Designing a minibinder for a Bacillota HD domain-containing protein

A phenylalanine projects from one helix of this target, an HD domain-containing protein from Bacillota, with a methionine and a leucine on the following turns and a proline-containing loop nearby. A 65-residue minibinder lies against this surface, using two helices and the loop between them. All structures here are computed, so every effect on binding is a prediction rather than a measurement.

Target sequence: MNIKQAISYAARKHDGQKRKVDDVPYISHPFQVGMLLLQHGHKEEVVIAGLLHDVVEDTDGTLDEIEAMFGKEVASLVSYASEPDKSLSWEERKKHTIETIKTASVGAKLVVCADKIDNLSSLLQNEKELGESMWDSFKRDKSAQQWYYSNIYRSLTFGLKENEHPKLFDDFKKMLDIFV

Starting binder: DDNSSSIADKILEMMEALVDVLANEPAPVLEQLEEEFEYYYERSGIDEEKFQEVMERLAALMKQK

Structure prediction before any mutation:
Amino acid sequence: MNIKQAISYAARKHDGQKRKVDDVPYISHPFQVGMLLLQHGHKEEVVIAGLLHDVVEDTDGTLDEIEAMFGKEVASLVSYASEPDKSLSWEERKKHTIETIKTASVGAKLVVCADKIDNLSSLLQNEKELGESMWDSFKRDKSAQQWYYSNIYRSLTFGLKENEHPKLFDDFKKMLDIFV
Amino acid sequence: DDNSSSIADKILEMMEALVDVLANEPAPVLEQLEEEFEYYYERSGIDEEKFQEVMERLAALMKQK
Repeated sequence: MNIKQAISYAARKHDGQKRKVDDVPYISHPFQVGMLLLQHGHKEEVVIAGLLHDVVEDTDGTLDEIEAMFGKEVASLVSYASEPDKSLSWEERKKHTIETIKTASVGAKLVVCADKIDNLSSLLQNEKELGESMWDSFKRDKSAQQWYYSNIYRSLTFGLKENEHPKLFDDFKKMLDIFV
Repeated sequence: DDNSSSIADKILEMMEALVDVLANEPAPVLEQLEEEFEYYYERSGIDEEKFQEVMERLAALMKQK
């Protein structure tokens, strides 16, 4: 019920938006993030936060709307997925995200991890299909993306022993090892 | 019962909701959904008959294009 509402809300907010490289409807990304979290058995609030994680950053949706519709926990998780001031440089924004994730709750780390798995899956697939020219769509080159994804993994695992890692983090690491 | 029955029902619900919101998209978008849904189905424990109902709905939508 709440999951269906979250998909409908996200689709409405992202209406008209497309993914950068493959030009598919943008809802496909948050849907895959939510699906990955659900298939790994994570609780509904984490799944819904995955479905909504770009609503505040990329649409006119607000944390107050999300709290009213889905509760405080979902709104809190989404807030950790949102980047700071868009006027900052790419490097400054990514460094801020890396630091924020380091001390985030496990739920917020799970949302970020699922997001990065889907993004990296798309990058790897698009690179296979289009070759090096796919990077023309990005503000920074492959090595900058490799830097970012590697540091996200370090922040996700900060303060955790290897045997304490959620399975989702190990899935991300396997993909990261291919990419770097 | 195994731990996947509640998860499987929710996965099916998600698939149905996505079909609802993308019903008016062009056939290539719906074809991509078919591929994605097969991937999820193989990992989900969804009842085959219920999954085929979703896939038949997608096929019908694509036929209307």

Each trial alters the current lead, which is the best design so far and initially the starting binder.

1. Q: Lys10, on the binder's first helix, rests on target Leu38 and forms a salt bridge with target Glu44. How does K10L change predicted affinity? A: It falls sharply. Leucine touches target Ile3, Lys4 and Leu38 but cannot pair with Glu44. The added packing apparently fails to replace the charge pair, and Lys10 stays.

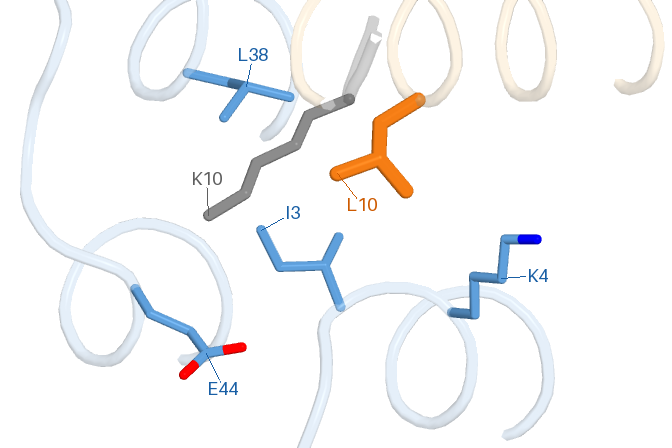
K10L beside target Ile3, Lys4, Leu38 and Glu44, with the old side chain gray, the new one orange and target residues blue. Dashes in these pictures mark polar contacts in a single prediction; the text goes by what most predictions agree on, which may be fewer bonds.

2. Q: Binder Leu18, also on the first helix, lies against target Ile27 and Phe31. Does the L18H variant gain or lose predicted affinity relative to the current lead? A: It loses affinity. Histidine reaches only Phe31, and binder Leu22 also slips off Ile27. A polar ring is probably a poor match for this hydrophobic patch, so leucine remains.

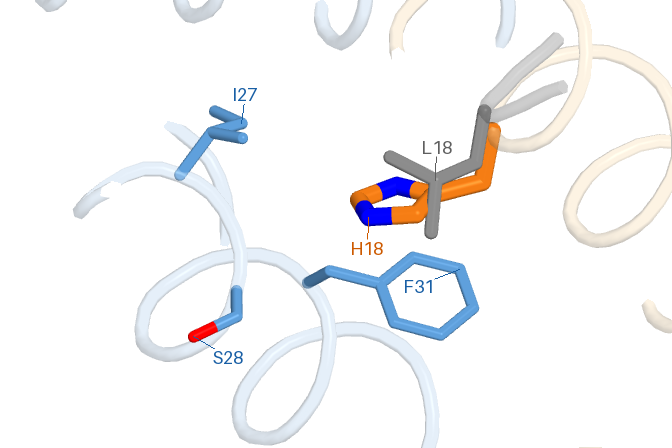
L18H with target Ile27, Ser28 and Phe31.

3. Q: Glu36, on the binder's second helix, hydrogen-bonds to target Gln32. Is the E36G variant predicted to bind worse than the current lead? A: Yes, worse. Glycine makes no lasting contact, and binder Tyr40 leaves target Phe31 while gaining packing against Gln39. The missing hydrogen bond and glycine's tendency to loosen helices may both contribute. Glu36 is retained.

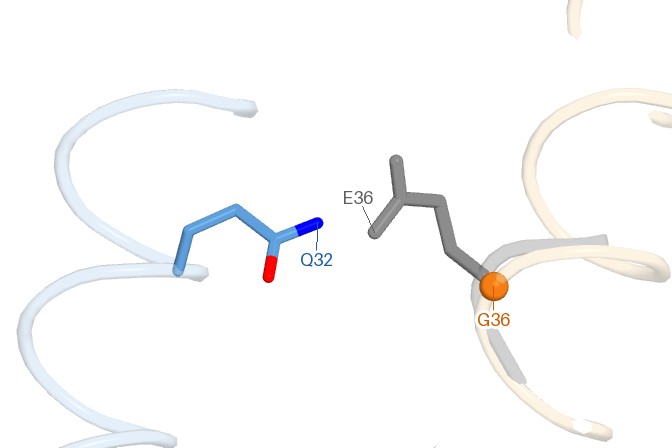
E36G with target Gln32.

4. Q: On the second helix, binder Tyr40 covers target Phe31 and Met35 and makes a backbone hydrogen bond with Gln39, which binder Arg43 only grazes. With Y40T and R43N together, would the modelled complex be more or less stable? A: Much less stable. Thr40 retains only Met35, and Asn43 has no persistent partner. Losing the aromatic ring is a plausible cause, but this trial cannot separate the substitutions. Neither is kept.

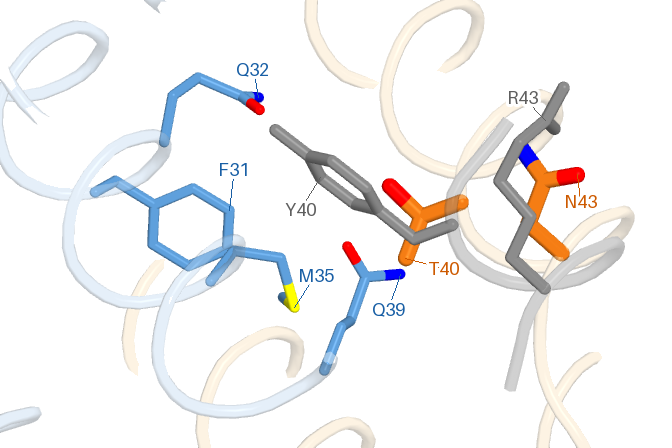
Y40T and R43N with target Phe31, Gln32, Met35 and Gln39.

5. Q: Ile11, on the binder's first helix, meets target Met35, Leu38 and Gln39. With I11V, would the binder be expected to hold the target more firmly? A: Yes, more firmly. Valine keeps Met35 and Leu38 and gives up Gln39. A branched side chain one carbon smaller may fit more comfortably, although the contacts alone do not explain the gain. The I11V variant becomes the current lead.

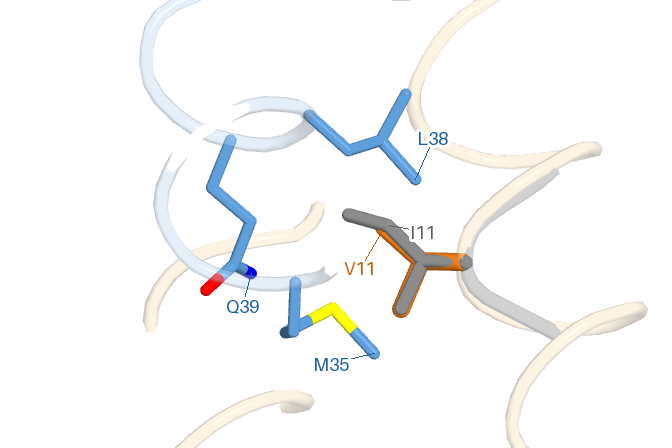
I11V with target Met35, Leu38 and Gln39.

6. Q: Binder Val29, early in the second helix, sits against Pro25 in the target's loop. What does V29H do to predicted affinity? A: It drops steeply. Histidine contacts target Asp23 instead, and the binder shifts: its Leu22 leaves Pro25 and its Lys10 loses the salt bridge to Glu44. The larger, polar ring seems unable to sit on the proline as valine does. The lead is unchanged.

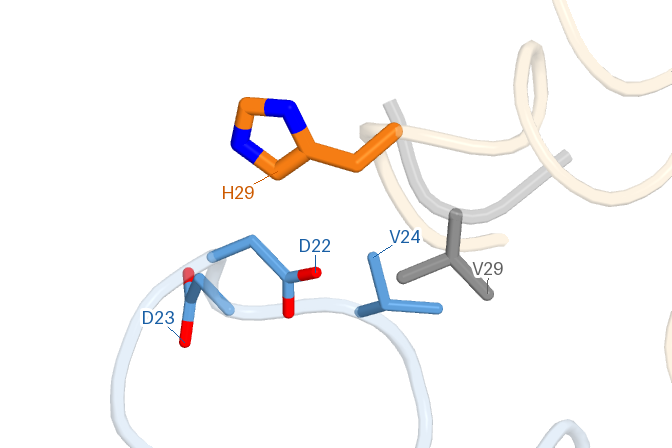
V29H with target Asp22, Asp23 and Val24, the old binder superimposed on the new pose.

7. Q: Binder Ile7, near the start of the first helix, touches target Leu38. Does the I7R variant gain or lose predicted affinity? A: Neither; affinity is about the same. Arginine lies against Leu38 and also Gln39. The carbon portion of its side chain can probably stand in for isoleucine at this edge of the interface. The lead keeps Ile7.

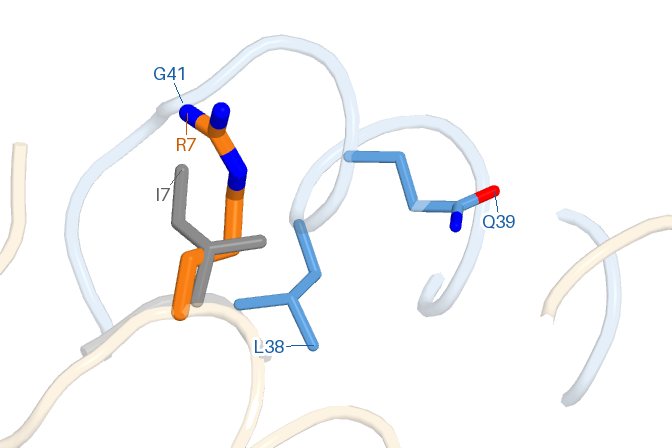
I7R with target Leu38, Gln39 and Gly41.

8. Q: Binder Ile7 still has target Leu38 as its partner. Is the I7V variant predicted to bind worse than the current lead? A: No, they are comparable. Valine preserves the Leu38 contact. Together with the arginine result, this suggests that the position needs little more than some nonpolar surface. Valine is not adopted.

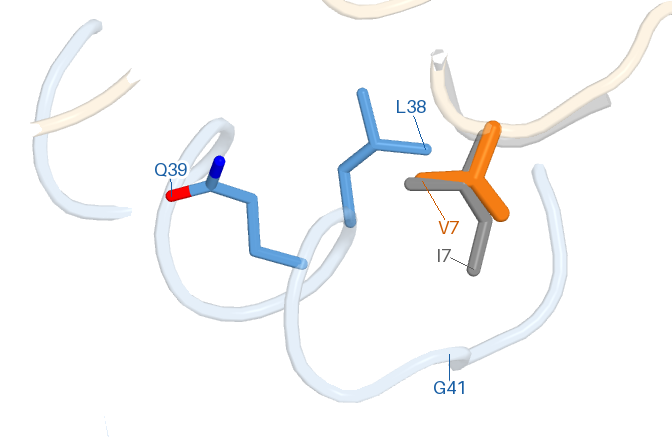
I7V with target Leu38, Gln39 and Gly41.

9. Q: Binder Tyr40 spans target Phe31 and Met35, with a backbone hydrogen bond to Gln39. If Y40I went into the binder, would the modelled complex be more or less stable? A: Less stable. Isoleucine holds Met35 but loses both Phe31 and the hydrogen bond. Hydrophobicity alone appears insufficient, probably because a short, branched side chain lacks tyrosine's reach. Tyr40 stays.

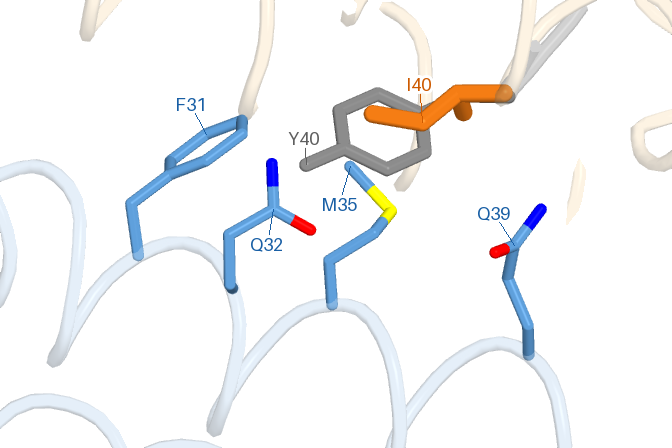
Y40I with target Phe31, Gln32, Met35 and Gln39.

10. Q: Met14, in the middle of the binder's first helix, nestles among target Ile3, Ile7, Phe31, Met35 and Leu38. Would M14L give a firmer predicted hold? A: No, a far weaker one. Leucine trades Leu38 for target Leu51, while binder Ile7 loses Leu38, binder Ala17 loses target Ile7, and the Lys10 salt bridge breaks. Flexible, unbranched methionine likely fits this pocket in a way that leucine cannot without displacing the helix. Met14 is retained.

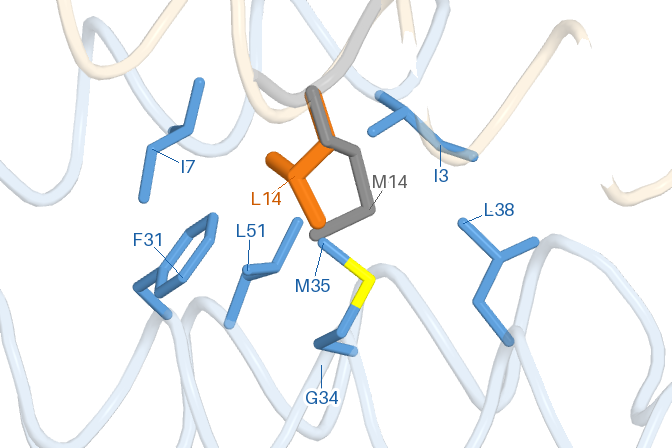
M14L with target Ile3, Ile7, Phe31, Gly34, Met35, Leu38 and Leu51.

11. Q: Glu25, in the loop between the binder's helices, leans on target Pro25. How does predicted affinity respond to E25I? A: It falls sharply. Isoleucine finds no stable partner, and distant contacts disappear, including the salt bridge from binder Lys10 to target Glu44. A residue branched close to the backbone may reshape the loop and reposition the binder. The substitution is dropped.

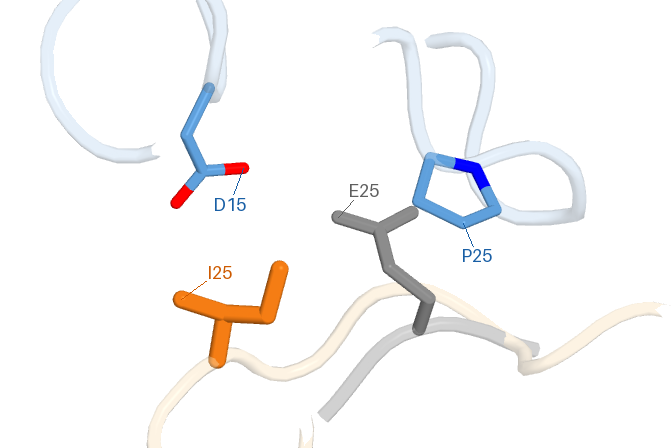
E25I with target Asp15 and Pro25, the old binder overlaid on the new pose.

12. Q: Binder Val29 rests on target Pro25. Does the V29A variant gain or lose predicted affinity against the current lead? A: It loses a great deal. Alanine only brushes target Val24 and Pro25. Binder Pro28 moves onto Pro25, but Leu22 leaves it and the Lys10 salt bridge is lost again. Since both histidine and alanine fare badly, this spot seems to need a nonpolar group of about valine's size. Val29 remains.

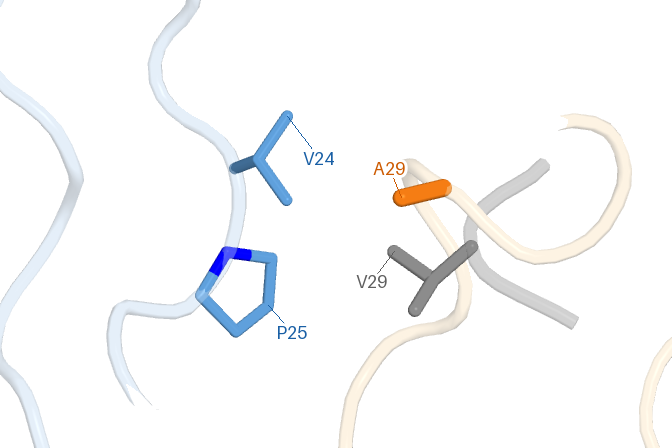
V29A with target Val24 and Pro25.

13. Q: In the current lead, Lys10 touches target Met1 and Leu38 and pairs with Glu44, while Tyr40 engages target Phe31, Met35 and Gln39. Is a variant with K10L and Y40F predicted to bind worse? A: Yes, far worse. Leu10 contacts Ile3 and Leu38, with no salt bridge. Phe40 keeps the backbone hydrogen bond and lies against target Gln32, Met35 and Gln39, but leaves Phe31. K10L alone was already very costly, so phenylalanine's own effect is unresolved. Neither is adopted.

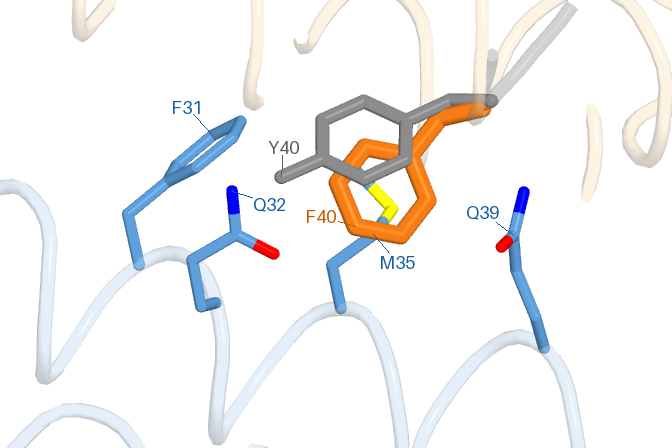
Y40F with target Phe31, Gln32, Met35 and Gln39.

14. Q: Binder Met14 fills the pocket beside target Phe31 and Leu38, and binder Gln32, on the second helix, just skims target Val24. Would M14L with Q32S make the modelled complex more or less stable? A: Much less stable. Leu14 again exchanges Leu38 for Leu51, the Lys10 salt bridge breaks, and Ser32 makes no regular contact. This resembles M14L alone, which could account for the loss, so little is learned about serine. The lead stands.

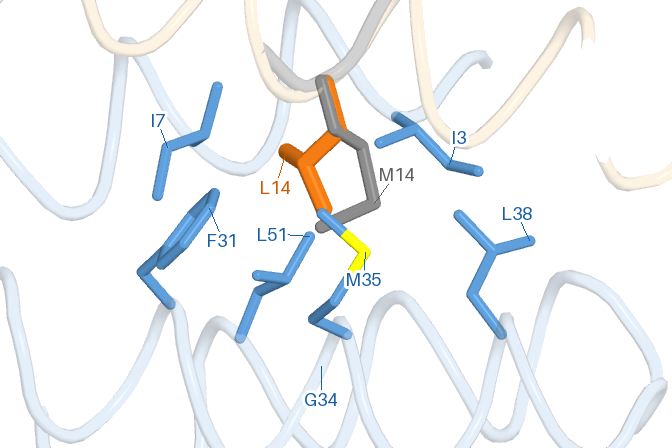
M14L with target Ile3, Ile7, Phe31, Gly34, Met35, Leu38 and Leu51.

15. Q: Asp20, on the binder's first helix, forms a salt bridge with target Lys4. With D20Y, would the binder be expected to hold on more firmly? A: No, less firmly. Tyrosine removes the negative charge and settles on no target residue. The lost ion pair is the likely cost, and Asp20 stays.

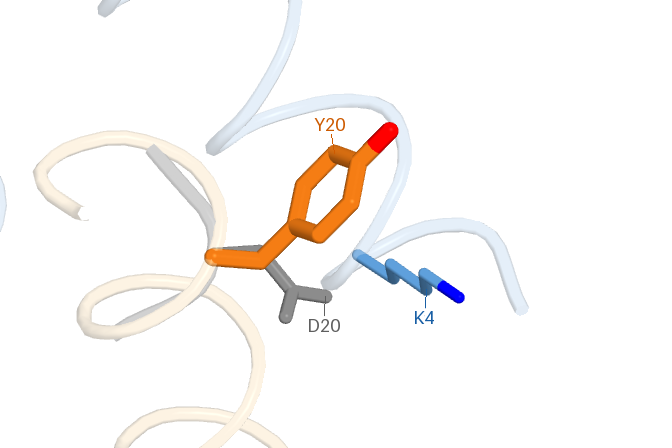
D20Y with target Lys4.

16. Q: Binder Ser6, on the first helix, has no consistent target contact, and binder Gln32 hardly reaches target Val24. How do S6R and Q32R together change predicted affinity? A: It rises. Arg32 forms a salt bridge with target Asp22 and lies along Val24, while Arg6 has no steady partner. A long, positive side chain suits this acidic loop and offers a plausible explanation, but neither substitution is tested alone. Both enter the current lead.

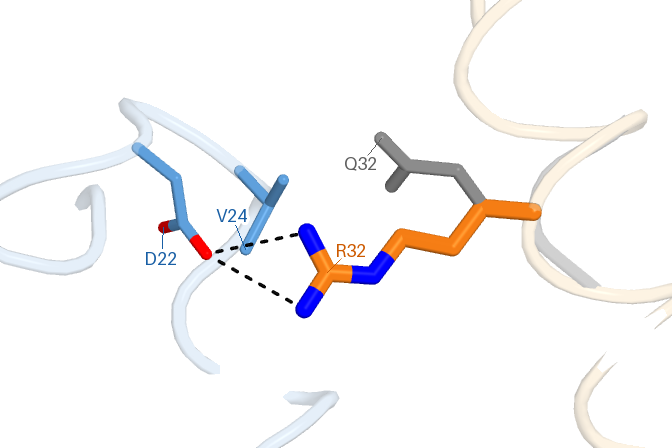
Q32R with target Asp22 and Val24.

17. Q: Binder Ile7 touches target Leu38, and binder Tyr40 lies across target Phe31 and Met35 with its backbone bond to Gln39. Does a variant with I7L and Y40E gain or lose predicted affinity? A: It loses heavily. Leu7 keeps Leu38. Glu40 touches Met35 and hydrogen-bonds to Gln39 but misses Phe31. Given the earlier tolerance at position 7, a charge beside this hydrophobic patch is the likelier cause, though it is not isolated. Neither is kept.

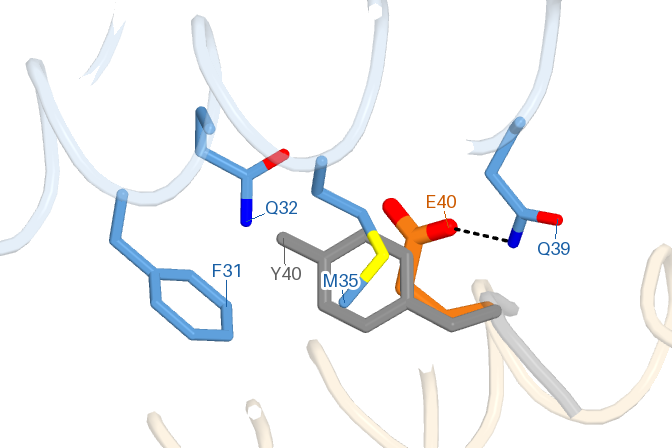
Y40E with target Phe31, Gln32, Met35 and Gln39.

18. Q: The current lead now carries Arg6 next to Ile7, which still rests on target Leu38. In this setting, is the I7R variant predicted to bind worse? A: No, the two are comparable. Arg7 again contacts Leu38 and Gln39, and the extra reach seems to add little. Ile7 remains.

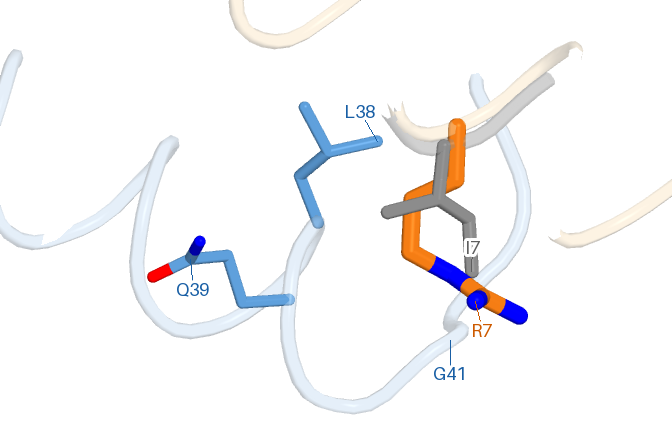
I7R with target Leu38, Gln39 and Gly41.

The best design overall comes from trial 16 and carries S6R, I11V and Q32R. It is predicted to bind better than the starting binder, and its interface is modelled with confidence.

Final binder: DDNSSRIADKVLEMMEALVDVLANEPAPVLERLEEEFEYYYERSGIDEEKFQEVMERLAALMKQK

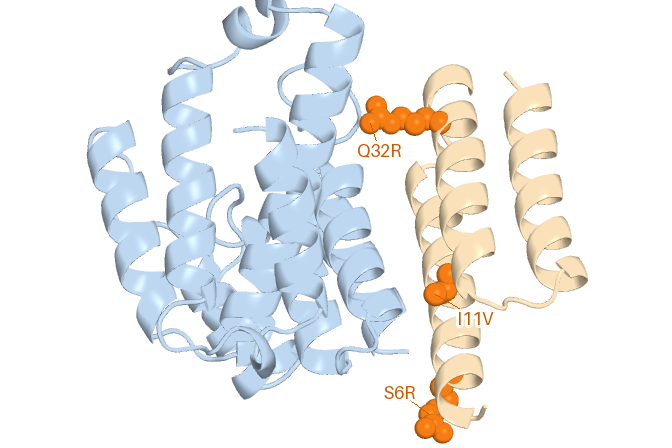
The whole final complex, with the target pale blue, the binder pale orange and side chains that differ from the start as orange spheres.

What does this target want from a binder? The predictions favor close nonpolar packing around target Phe31, Met35 and Leu38. On the binder, that means flexible methionine at position 14, compact valine at 11, leucine at 18 and tyrosine at 40. Every replacement tried at 40 loses the Phe31 contact. Against target Pro25, they favor valine at binder position 29 and glutamate over isoleucine at 25.

Around this core, they favor complementary polar partners: binder Lys10 for target Glu44, Asp20 for target Lys4, Glu36 for target Gln32 and probably Arg32 for target Asp22, although that gain is seen only alongside Arg6. Binder position 7 is permissive, accepting isoleucine, valine or arginine.

The predictions argue against trading salt bridges for hydrophobic bulk, putting histidine on the nonpolar patches, shortening binder residues 29, 36 or 40, and replacing Met14 with leucine.